# Interface mutations in a minibinder against HNH endonuclease

The target is an HNH endonuclease from Enterobacterales.

Target sequence: MNLTKGQREAVRLKFGGRCAYCGELLTKRFHVDHVEPVLRNISKNYAMERPENNTLENLYPACIPCNLYKSSCPVELFRERIATQVDVTRRASRSYRTAEAFGLVKPMGNSVVFWFEKYNAGEVSA

Starting binder sequence: SLREFKRAAEELIAELEDAMKNGSDEEAREVAKKAMRILIKELKKYEDSKDYRDYLEFFREQLNDPNMKVYEVLHVMRQLLEFLEDEIEDAEN

Structure prediction before any mutation:
């Protein structure tokens, strides 16, 4: 999508100047993400196939890491991938298992809640 | 230099776009792999920077992914080009 500088700035500020996903403050080095229908009322398979969905409403700001990790998956699959990262790390890393065994780290058991979800619910502010 | 890197990225994007429009799916995938190998080599020169490492890691993952999607690679290549424009502007003020 061709964005003016003003439209790009509007996207950057959409959720308080923070990454829509992790909530980290955005620098000028952020990416505009085409969000799949992530709200419950939007059809999964057809929103991204329609050119009319190339609107500011469908554009979320993302930091580089979040944009790259999500890039090819729907938001709910992205959520699931994030939710499994503690288990993936435990399987792959002896260092992590040792730290966990000696109580130096502890999985918090939190649900994955994106910054934009907290922001829209009025639970956080910029 | 960053300007040479940017120019290389522009040429690789144009080459991949042409392959996607005019070539078979397999031809486009091979052009994408060639482009990623070149970009990885360039990105390594800047790997002390986290932002450059983020792109480097992405392209390495895609190069080894049997399910690599060419349009996704092209999309990230365009994002890298925007990133390089910003880096050049900051370096040159």
């Amino acid at each position: 999508m061709n964005l003016t500088k003003g439209q790009r700035e509007a996207v950057r500020l959409k959720f308080g100047g923070r990454c829509a996903y992790c909530g980290e403050l955005l620098t000028k080095r952020f990416h505009v993400d085409h969000v799949e229908p992530v709200l419950r009322n939007i059809s999964k398979n057809y929103a991204m196939e329609r050119p009319e969905n190339n609107t500011l409403e469908n554009l979320y700001p993302a930091c580089i890491p979040c944009n790259l990790y999500k890039s090819s998956c729907p938001v709910e699959l992205f959520r699931e991938r994030i939710a499994t990262q503690v288990d993936v790390t435990r399987r792959a890393s002896r260092s992590y298992r040792t730290a966990e065994a000696f109580g130096l780290v502890k999985p918090m058991g939190n649900s994955v809640v994106f910054w934009f979800e907290k922001y829209n619910a009025g639970e956080v502010s910029a | 230099s960053l300007r040479e890197f940017k120019r290389a990225a522009e040429e690789l994007i144009a080459e991949l776009e042409d392959a996607m429009k005019n070539g078979s799916d397999e031809e486009a995938r091979e052009v994408a792999k060639k482009a990623m190998r070149i970009l990885i080599k360039e990105l390594k020169k800047y790997e002390d920077s986290k932002d450059y490492r983020d792109y480097l890691e992405f392209f390495r993952e895609q190069l080894n992914d049997p399910n690599m999607k060419v349009y996704e690679v092209l999309h990230v290549m365009r994002q890298l080009l925007e990133f390089l424009e910003d880096e050049i502007e900051d370096a040159e003020n």

All structures and binding outcomes described here are computed predictions, not measurements.

## 1. Candidate D86S

With D86S, the binder is predicted to rank alongside the starting design, which remains the incumbent. Asp86, on binder helix 4, lies against target Arg29 and hydrogen-bonds to it through its own backbone. The smaller serine only grazes target Lys28 and Arg29. New contacts elsewhere, with target Arg40, Ile42 and Tyr46, may offset the loss.

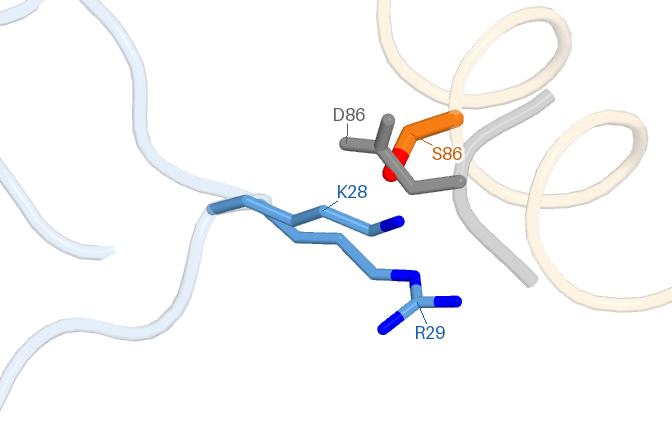
D86S beside target Lys28 and Arg29, with the old side chain gray, the new one orange and target residues blue. In every panel, a dashed line is a polar contact in that particular model; some don't hold up in repeat predictions, and the text doesn't count them.

## 2. Candidate D54M/Y55H

The predicted effect of D54M/Y55H is to leave binding about as it was, and the incumbent stays. On binder helix 3, position 54 trades contact with target Ile64 for Pro65. His55 loses the tyrosine's hydrogen bond to target His31 but still meets Ile64 and Leu68, suggesting that ring packing matters more than that bond.

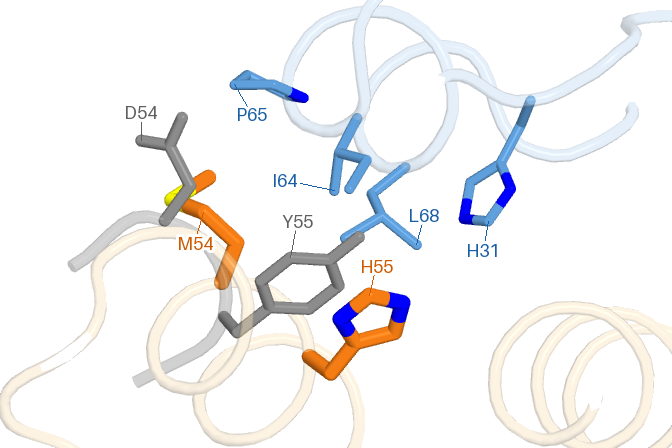
D54M/Y55H with target His31, Ile64, Pro65 and Leu68.

## 3. Candidate F83Y

With F83Y applied, predicted binding is greatly enhanced, and this candidate becomes the incumbent. On binder helix 4, Tyr83 rests against target Arg29 and Ile64 just as phenylalanine does, so its own contacts do not explain the gain. The added hydroxyl may act indirectly: binder Met20 and Tyr71 now reach target Tyr46 and Arg40, respectively, and binder Glu82 forms a salt bridge with target Arg8.

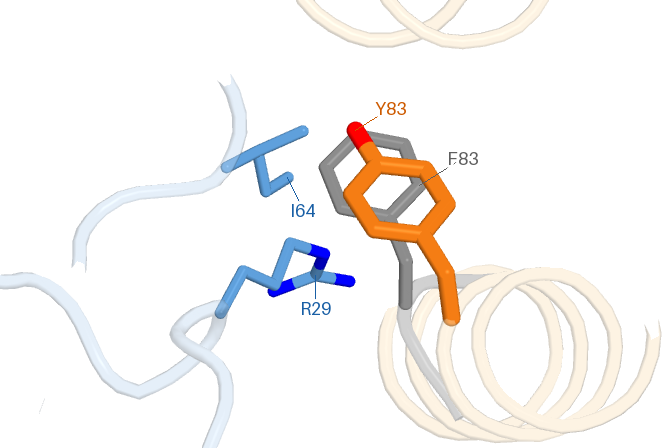
F83Y with target Arg29 and Ile64.

## 4. Candidate D90Q

The model indicates that D90Q greatly weakens the interface, and the mutation is dropped. Asp90, on binder helix 4, forms salt bridges with target Lys28 and Arg29, whereas neutral glutamine hardly reaches either. The backbone hydrogen bond from binder Asp86 to target Arg29 also disappears. This basic patch appears to need a negative charge opposite it.

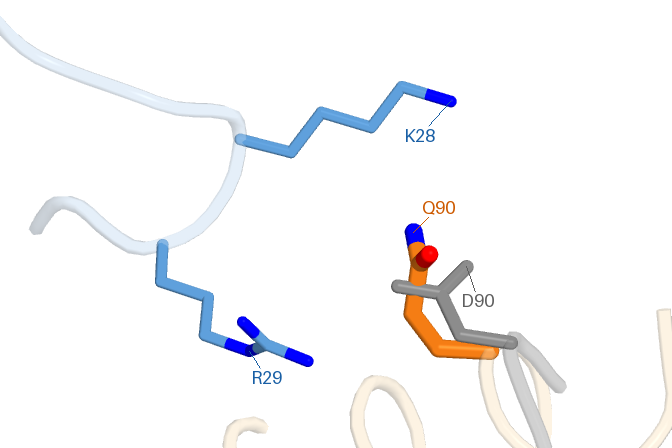
D90Q with target Lys28 and Arg29.

## 5. Candidate Y71H/E82Y

With Y71H/E82Y, the binder is predicted to rank far below the incumbent. Before the change, helix 4 residues Tyr71 and Glu82 contact target Arg40 and pair with target Arg8, respectively. The candidate cannot be placed reliably on the target, so its contacts are unknown. The smaller ring, the lost charge or both could be responsible.

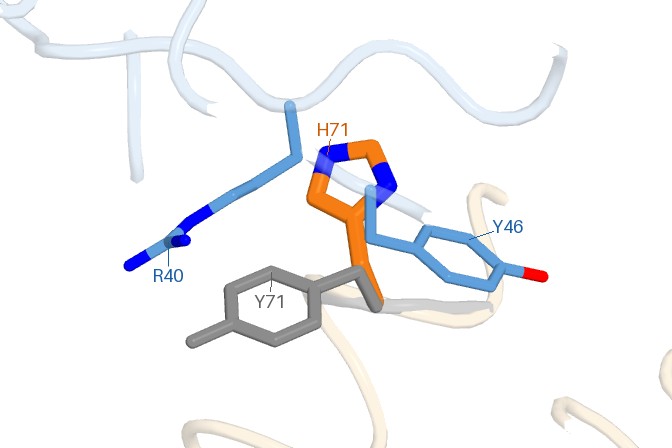
Y71H laid onto the earlier design's pose, with target Arg40 and Tyr46.

## 6. Candidate Y55N/V76L

Y55N/V76L sharply reduces predicted binding and is not kept. In the incumbent, binder Tyr55 hydrogen-bonds to target His31 and covers Ile64 and Leu68, while binder Val76 also touches that leucine. The candidate's binding geometry is too uncertain to interpret. A small polar asparagine plausibly covers this hydrophobic surface poorly, but the larger leucine at position 76 could also crowd it.

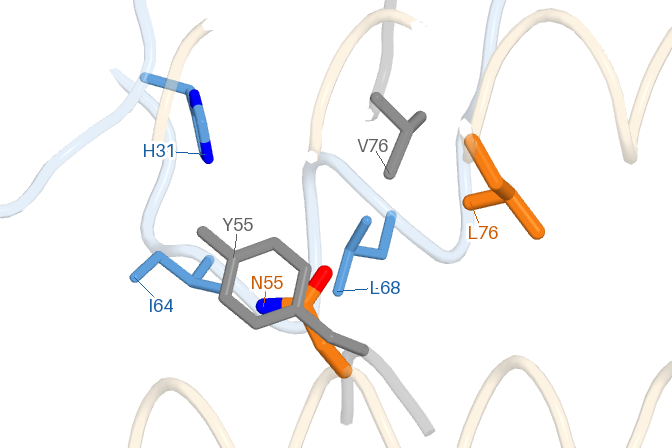
Y55N/V76L with target His31, Ile64 and Leu68.

## 7. Candidate E72N/V76A

With E72N/V76A applied, binding is expected to improve, and both helix 4 mutations are carried forward. Binder Asn72 keeps the glutamate's hydrogen bond to target Ser71 but not the one to Ser72, and binder Ala76 largely withdraws from target Leu68.

The binder shifts, bringing its Phe58 and Glu61 against target Tyr69 and taking its Tyr71 off target Arg40. The smaller side chain at position 76 may permit this reseating, although the two mutations are not separated here.

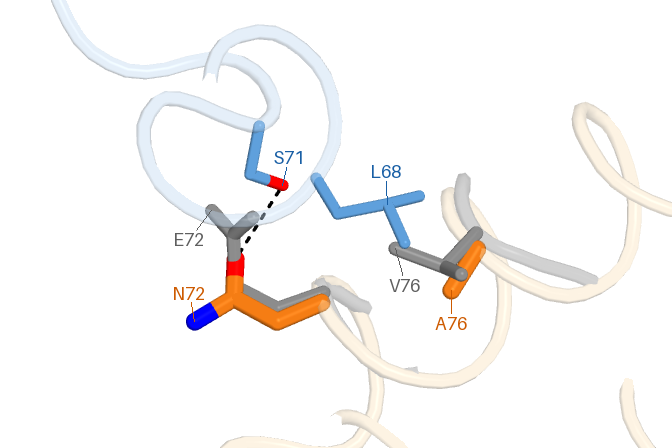
E72N/V76A with target Leu68 and Ser71, the old binder laid onto the new pose.

## 8. Candidate Y55F/F58W

According to the model, Y55F/F58W weakens the interface, so the incumbent stands. Binder Phe55 retains contact with target Ile64 and Leu68 but has no hydroxyl to bond with His31. Binder Trp58 still covers target Leu68 and Tyr69 and adds a hydrogen bond to the Leu68 backbone.

Meanwhile, binder Asp54 leaves target Ile64, and binder His75 and Gln79 lose contacts with target Asn67. The bulkier indole may displace these neighbours, though the missing hydroxyl could contribute.

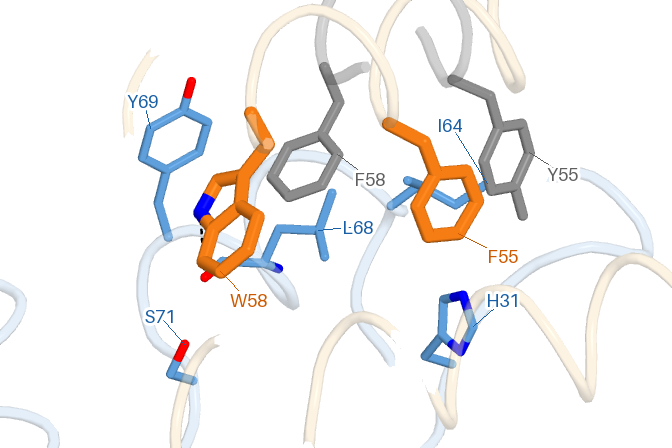
Y55F/F58W with target His31, Ile64, Leu68, Tyr69 and Ser71.

## 9. Candidate F58Q/Q79K

With F58Q/Q79K, the binder is predicted to rank level with the incumbent, and neither mutation is kept. Binder Gln58 touches target Leu68 but no longer Tyr69. Binder Lys79 preserves the glutamine's packing on target His31, Asn67 and Leu68, while its hydrogen bond moves from His31 to the backbone of target Val32. Binder Glu61 and Glu82 also release target Tyr69 and Arg8, respectively, suggesting that those contacts are dispensable or compensated.

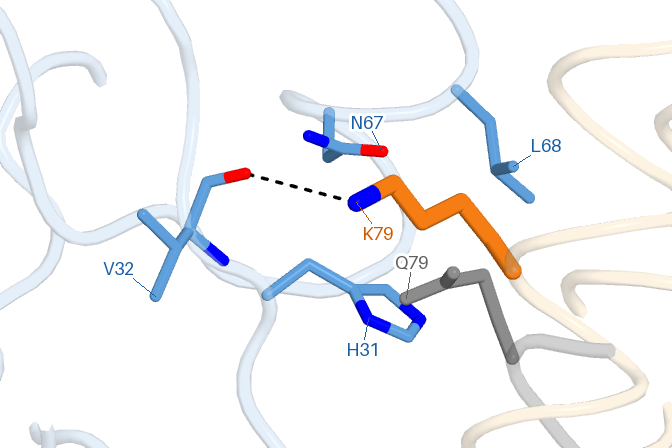
Q79K with target His31, Val32, Asn67 and Leu68.

## 10. Candidate Q79A/D86Y

The computed effect of Q79A/D86Y is to boost binding, making this candidate the incumbent. Binder Ala79 gives up the glutamine's hydrogen bond and keeps only its packing against target His31. Binder Tyr86 replaces a salt bridge to target Arg8 with a hydrogen bond and packing, and retains the contacts with target Arg29.

Binder Glu82 also settles against target His31, and binder Asn72 against target Ser71. An aromatic ring suits arginine's flat guanidinium group, but either mutation could supply the gain.

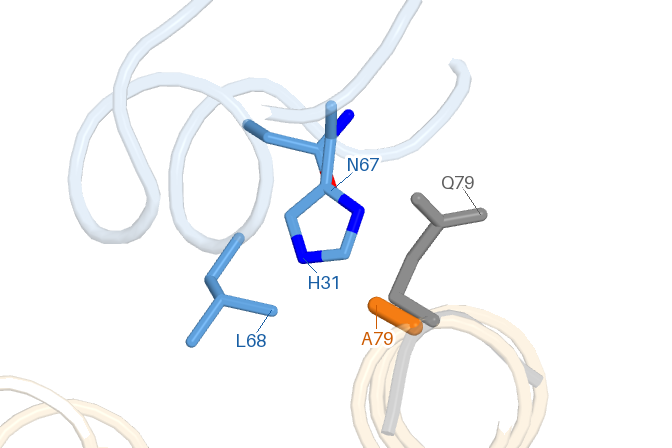
Q79A with target His31, Asn67 and Leu68.

## 11. Candidate N72E

With N72E applied, predicted binding is maintained, and the incumbent keeps Asn72. The restored glutamate still touches target Ser71 but exchanges the hydrogen bond for a salt bridge with target Arg81. Either polar residue seems to serve, which hints that V76A matters more in candidate 7, although the background now differs.

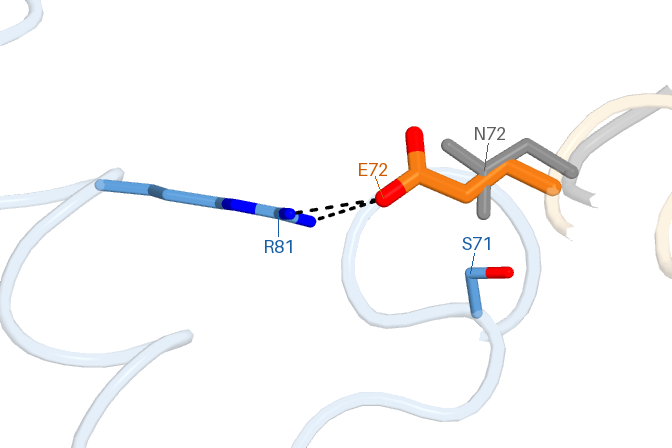
N72E with target Ser71 and Arg81.

## 12. Candidate A9L/Y86G

In the model, A9L/Y86G leaves the interface about as strong as before, and it is not adopted. Position 9, on binder helix 1, makes no consistent target contact with either side chain. Binder Gly86 loses the tyrosine's side-chain contacts with target Arg8 and Arg29 but keeps the backbone hydrogen bond to Arg29. The ring therefore appears dispensable, unless binder Leu9 compensates indirectly.

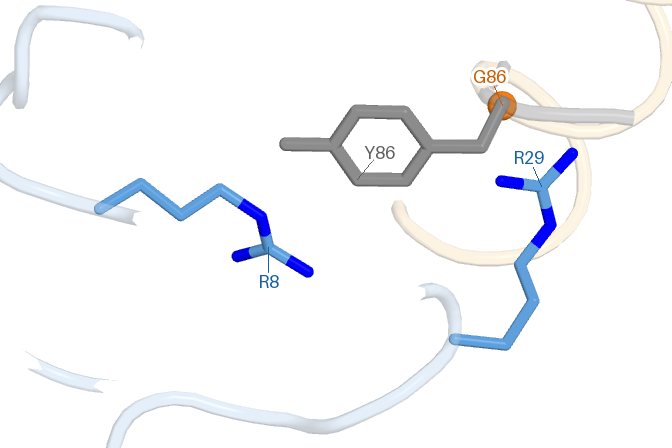
Y86G with target Arg8 and Arg29.

## 13. Candidate M20H

With M20H, the binder is expected to rank alongside the incumbent, which is retained. On binder helix 1, histidine preserves the methionine's contact with target Ile42 and adds a hydrogen bond to target Tyr46, while binder Asn72 loses its packing on target Ser71. The new bond may simply replace one made with water.

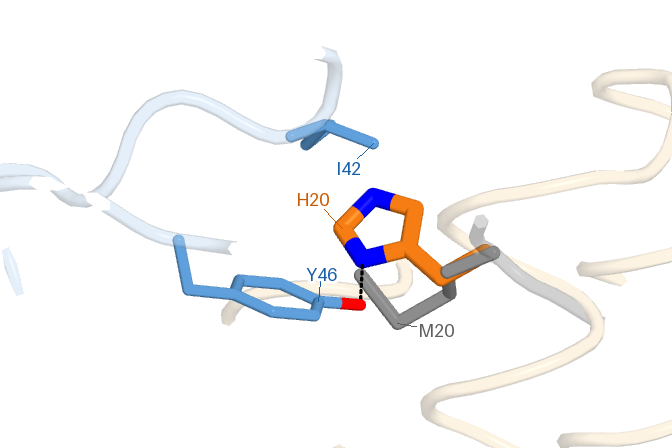
M20H with target Ile42 and Tyr46.

## 14. Candidate E87Y

E87Y reduces predicted binding and is discarded. On binder helix 4, the salt bridge from Glu87 to target Arg29 gives way to uncharged packing. Binder Tyr86 also loses its hydrogen bonds to target Arg8 and Arg29. As at position 90, a carboxylate seems the better partner for this basic loop.

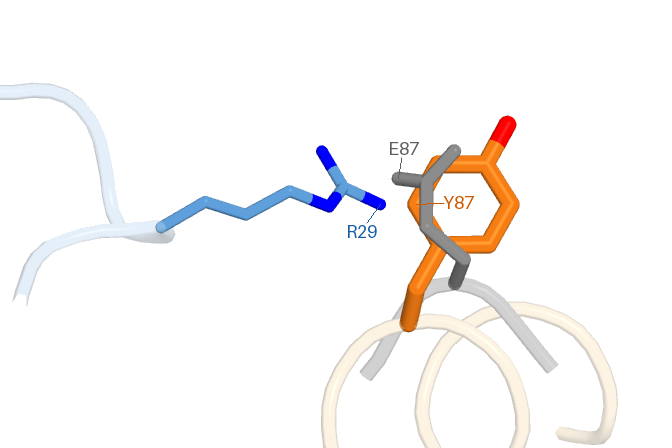
E87Y with target Arg29.

## 15. Candidate M20T

With M20T applied, modelled binding is essentially unchanged, and the incumbent keeps Met20. The shorter threonine scarcely reaches target Ile42, and binder Asn72 again loses its packing on target Ser71. Together with M20H, this suggests that the helix 1 contact contributes little.

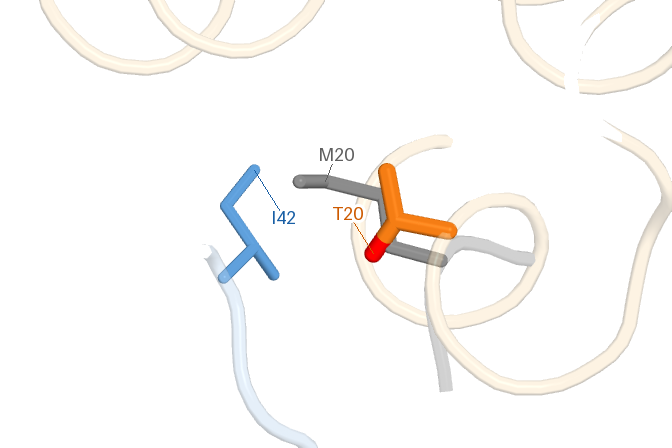
M20T with target Ile42.

## 16. Candidate E61D

The model suggests that E61D preserves the strength of the interface, and the incumbent stays. On binder helix 3, aspartate keeps the hydrogen bond to target Tyr69 but loses the glutamate's packing against it. The extra methylene apparently adds little.

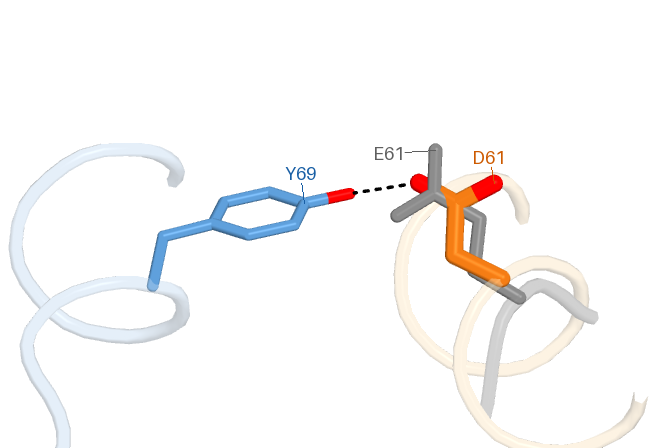
E61D with target Tyr69.

## 17. Candidate Y55L/E61G

With Y55L/E61G, the binder's predicted rank falls far below the incumbent's. Binder Leu55 still meets target Leu68 but loses His31 and Ile64, and binder Gly61 has no side chain to engage target Tyr69. Binder Asp54, Asn72 and Ala79 also lose packing contacts. The result fits a need for a ring at position 55, although glycine may additionally destabilize helix 3.

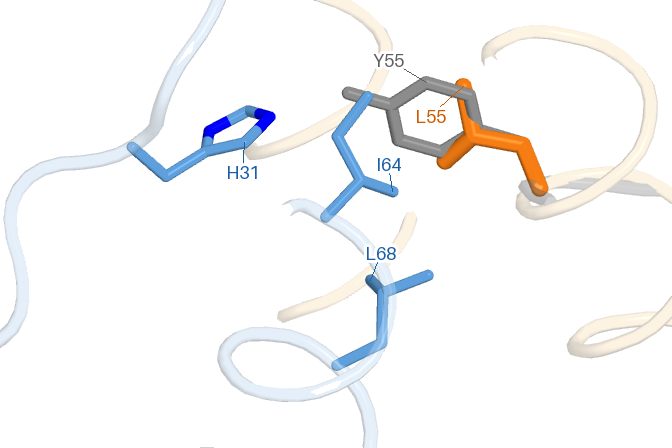
Y55L with target His31, Ile64 and Leu68.

## 18. Candidate F58V/E82L

The expected effect of F58V/E82L is to reduce binding, so neither mutation is kept. Binder Val58 still touches target Leu68 and Tyr69, though with a smaller side chain. Binder Leu82 loses the salt bridge to target Arg8 and only brushes target His31. New hydrogen bonds from binder Glu17 and Arg78 to target Tyr46 apparently fail to compensate, and the cost cannot be assigned to one mutation.

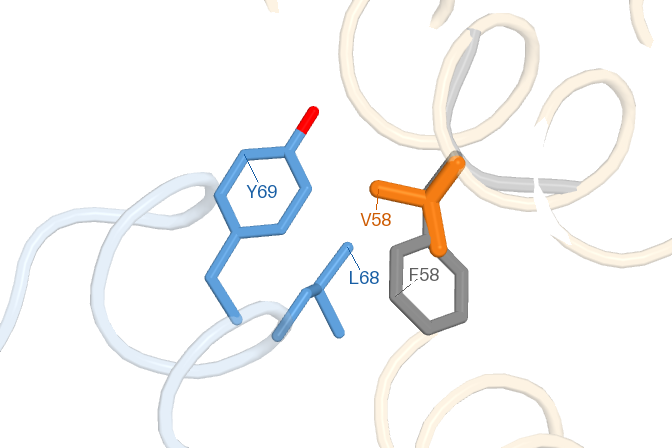
F58V with target Leu68 and Tyr69.

## Final design and target preferences

The best design is candidate 10, which carries E72N/V76A/Q79A/F83Y/D86Y. It has a confidently modelled interface and is predicted to bind far better than the starting design.

Final binder sequence: SLREFKRAAEELIAELEDAMKNGSDEEAREVAKKAMRILIKELKKYEDSKDYRDYLEFFREQLNDPNMKVYNVLHAMRALLEYLEYEIEDAEN

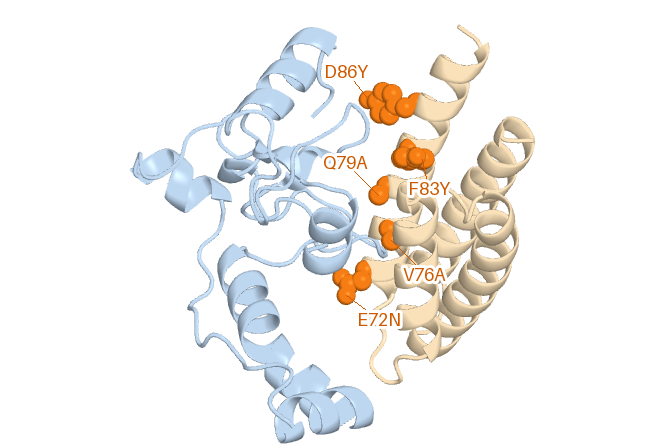
The final complex, with the target pale blue, the binder pale orange and side chains that differ from the start as orange spheres.

The predictions favor an interface carried by binder helices 3 and 4. On helix 4, they favor acidic residues at positions 87 and 90, facing the target's Lys28–Arg29 loop, and tyrosine over phenylalanine at 83, against target Arg29 and Ile64. Paired mutations give less direct support for small side chains at binder positions 76 and 79 and for glutamate at 82, near target Arg8.

On helix 3, they favor an aromatic ring at position 55 that spans target Ile64 and Leu68. Binder Phe58 and an acidic residue at 61 suit the surface around target Tyr69, although glutamine at 58 is tolerated alongside Q79K. Binder positions 20, 72 and 86 accept varied side chains.

The clearest change to avoid is removing the charge at binder position 87 or 90. With the caveat that each comes with a second mutation, the predictions also disfavor non-aromatic residues at 55, tryptophan or valine at 58, and uncharged replacements at 82.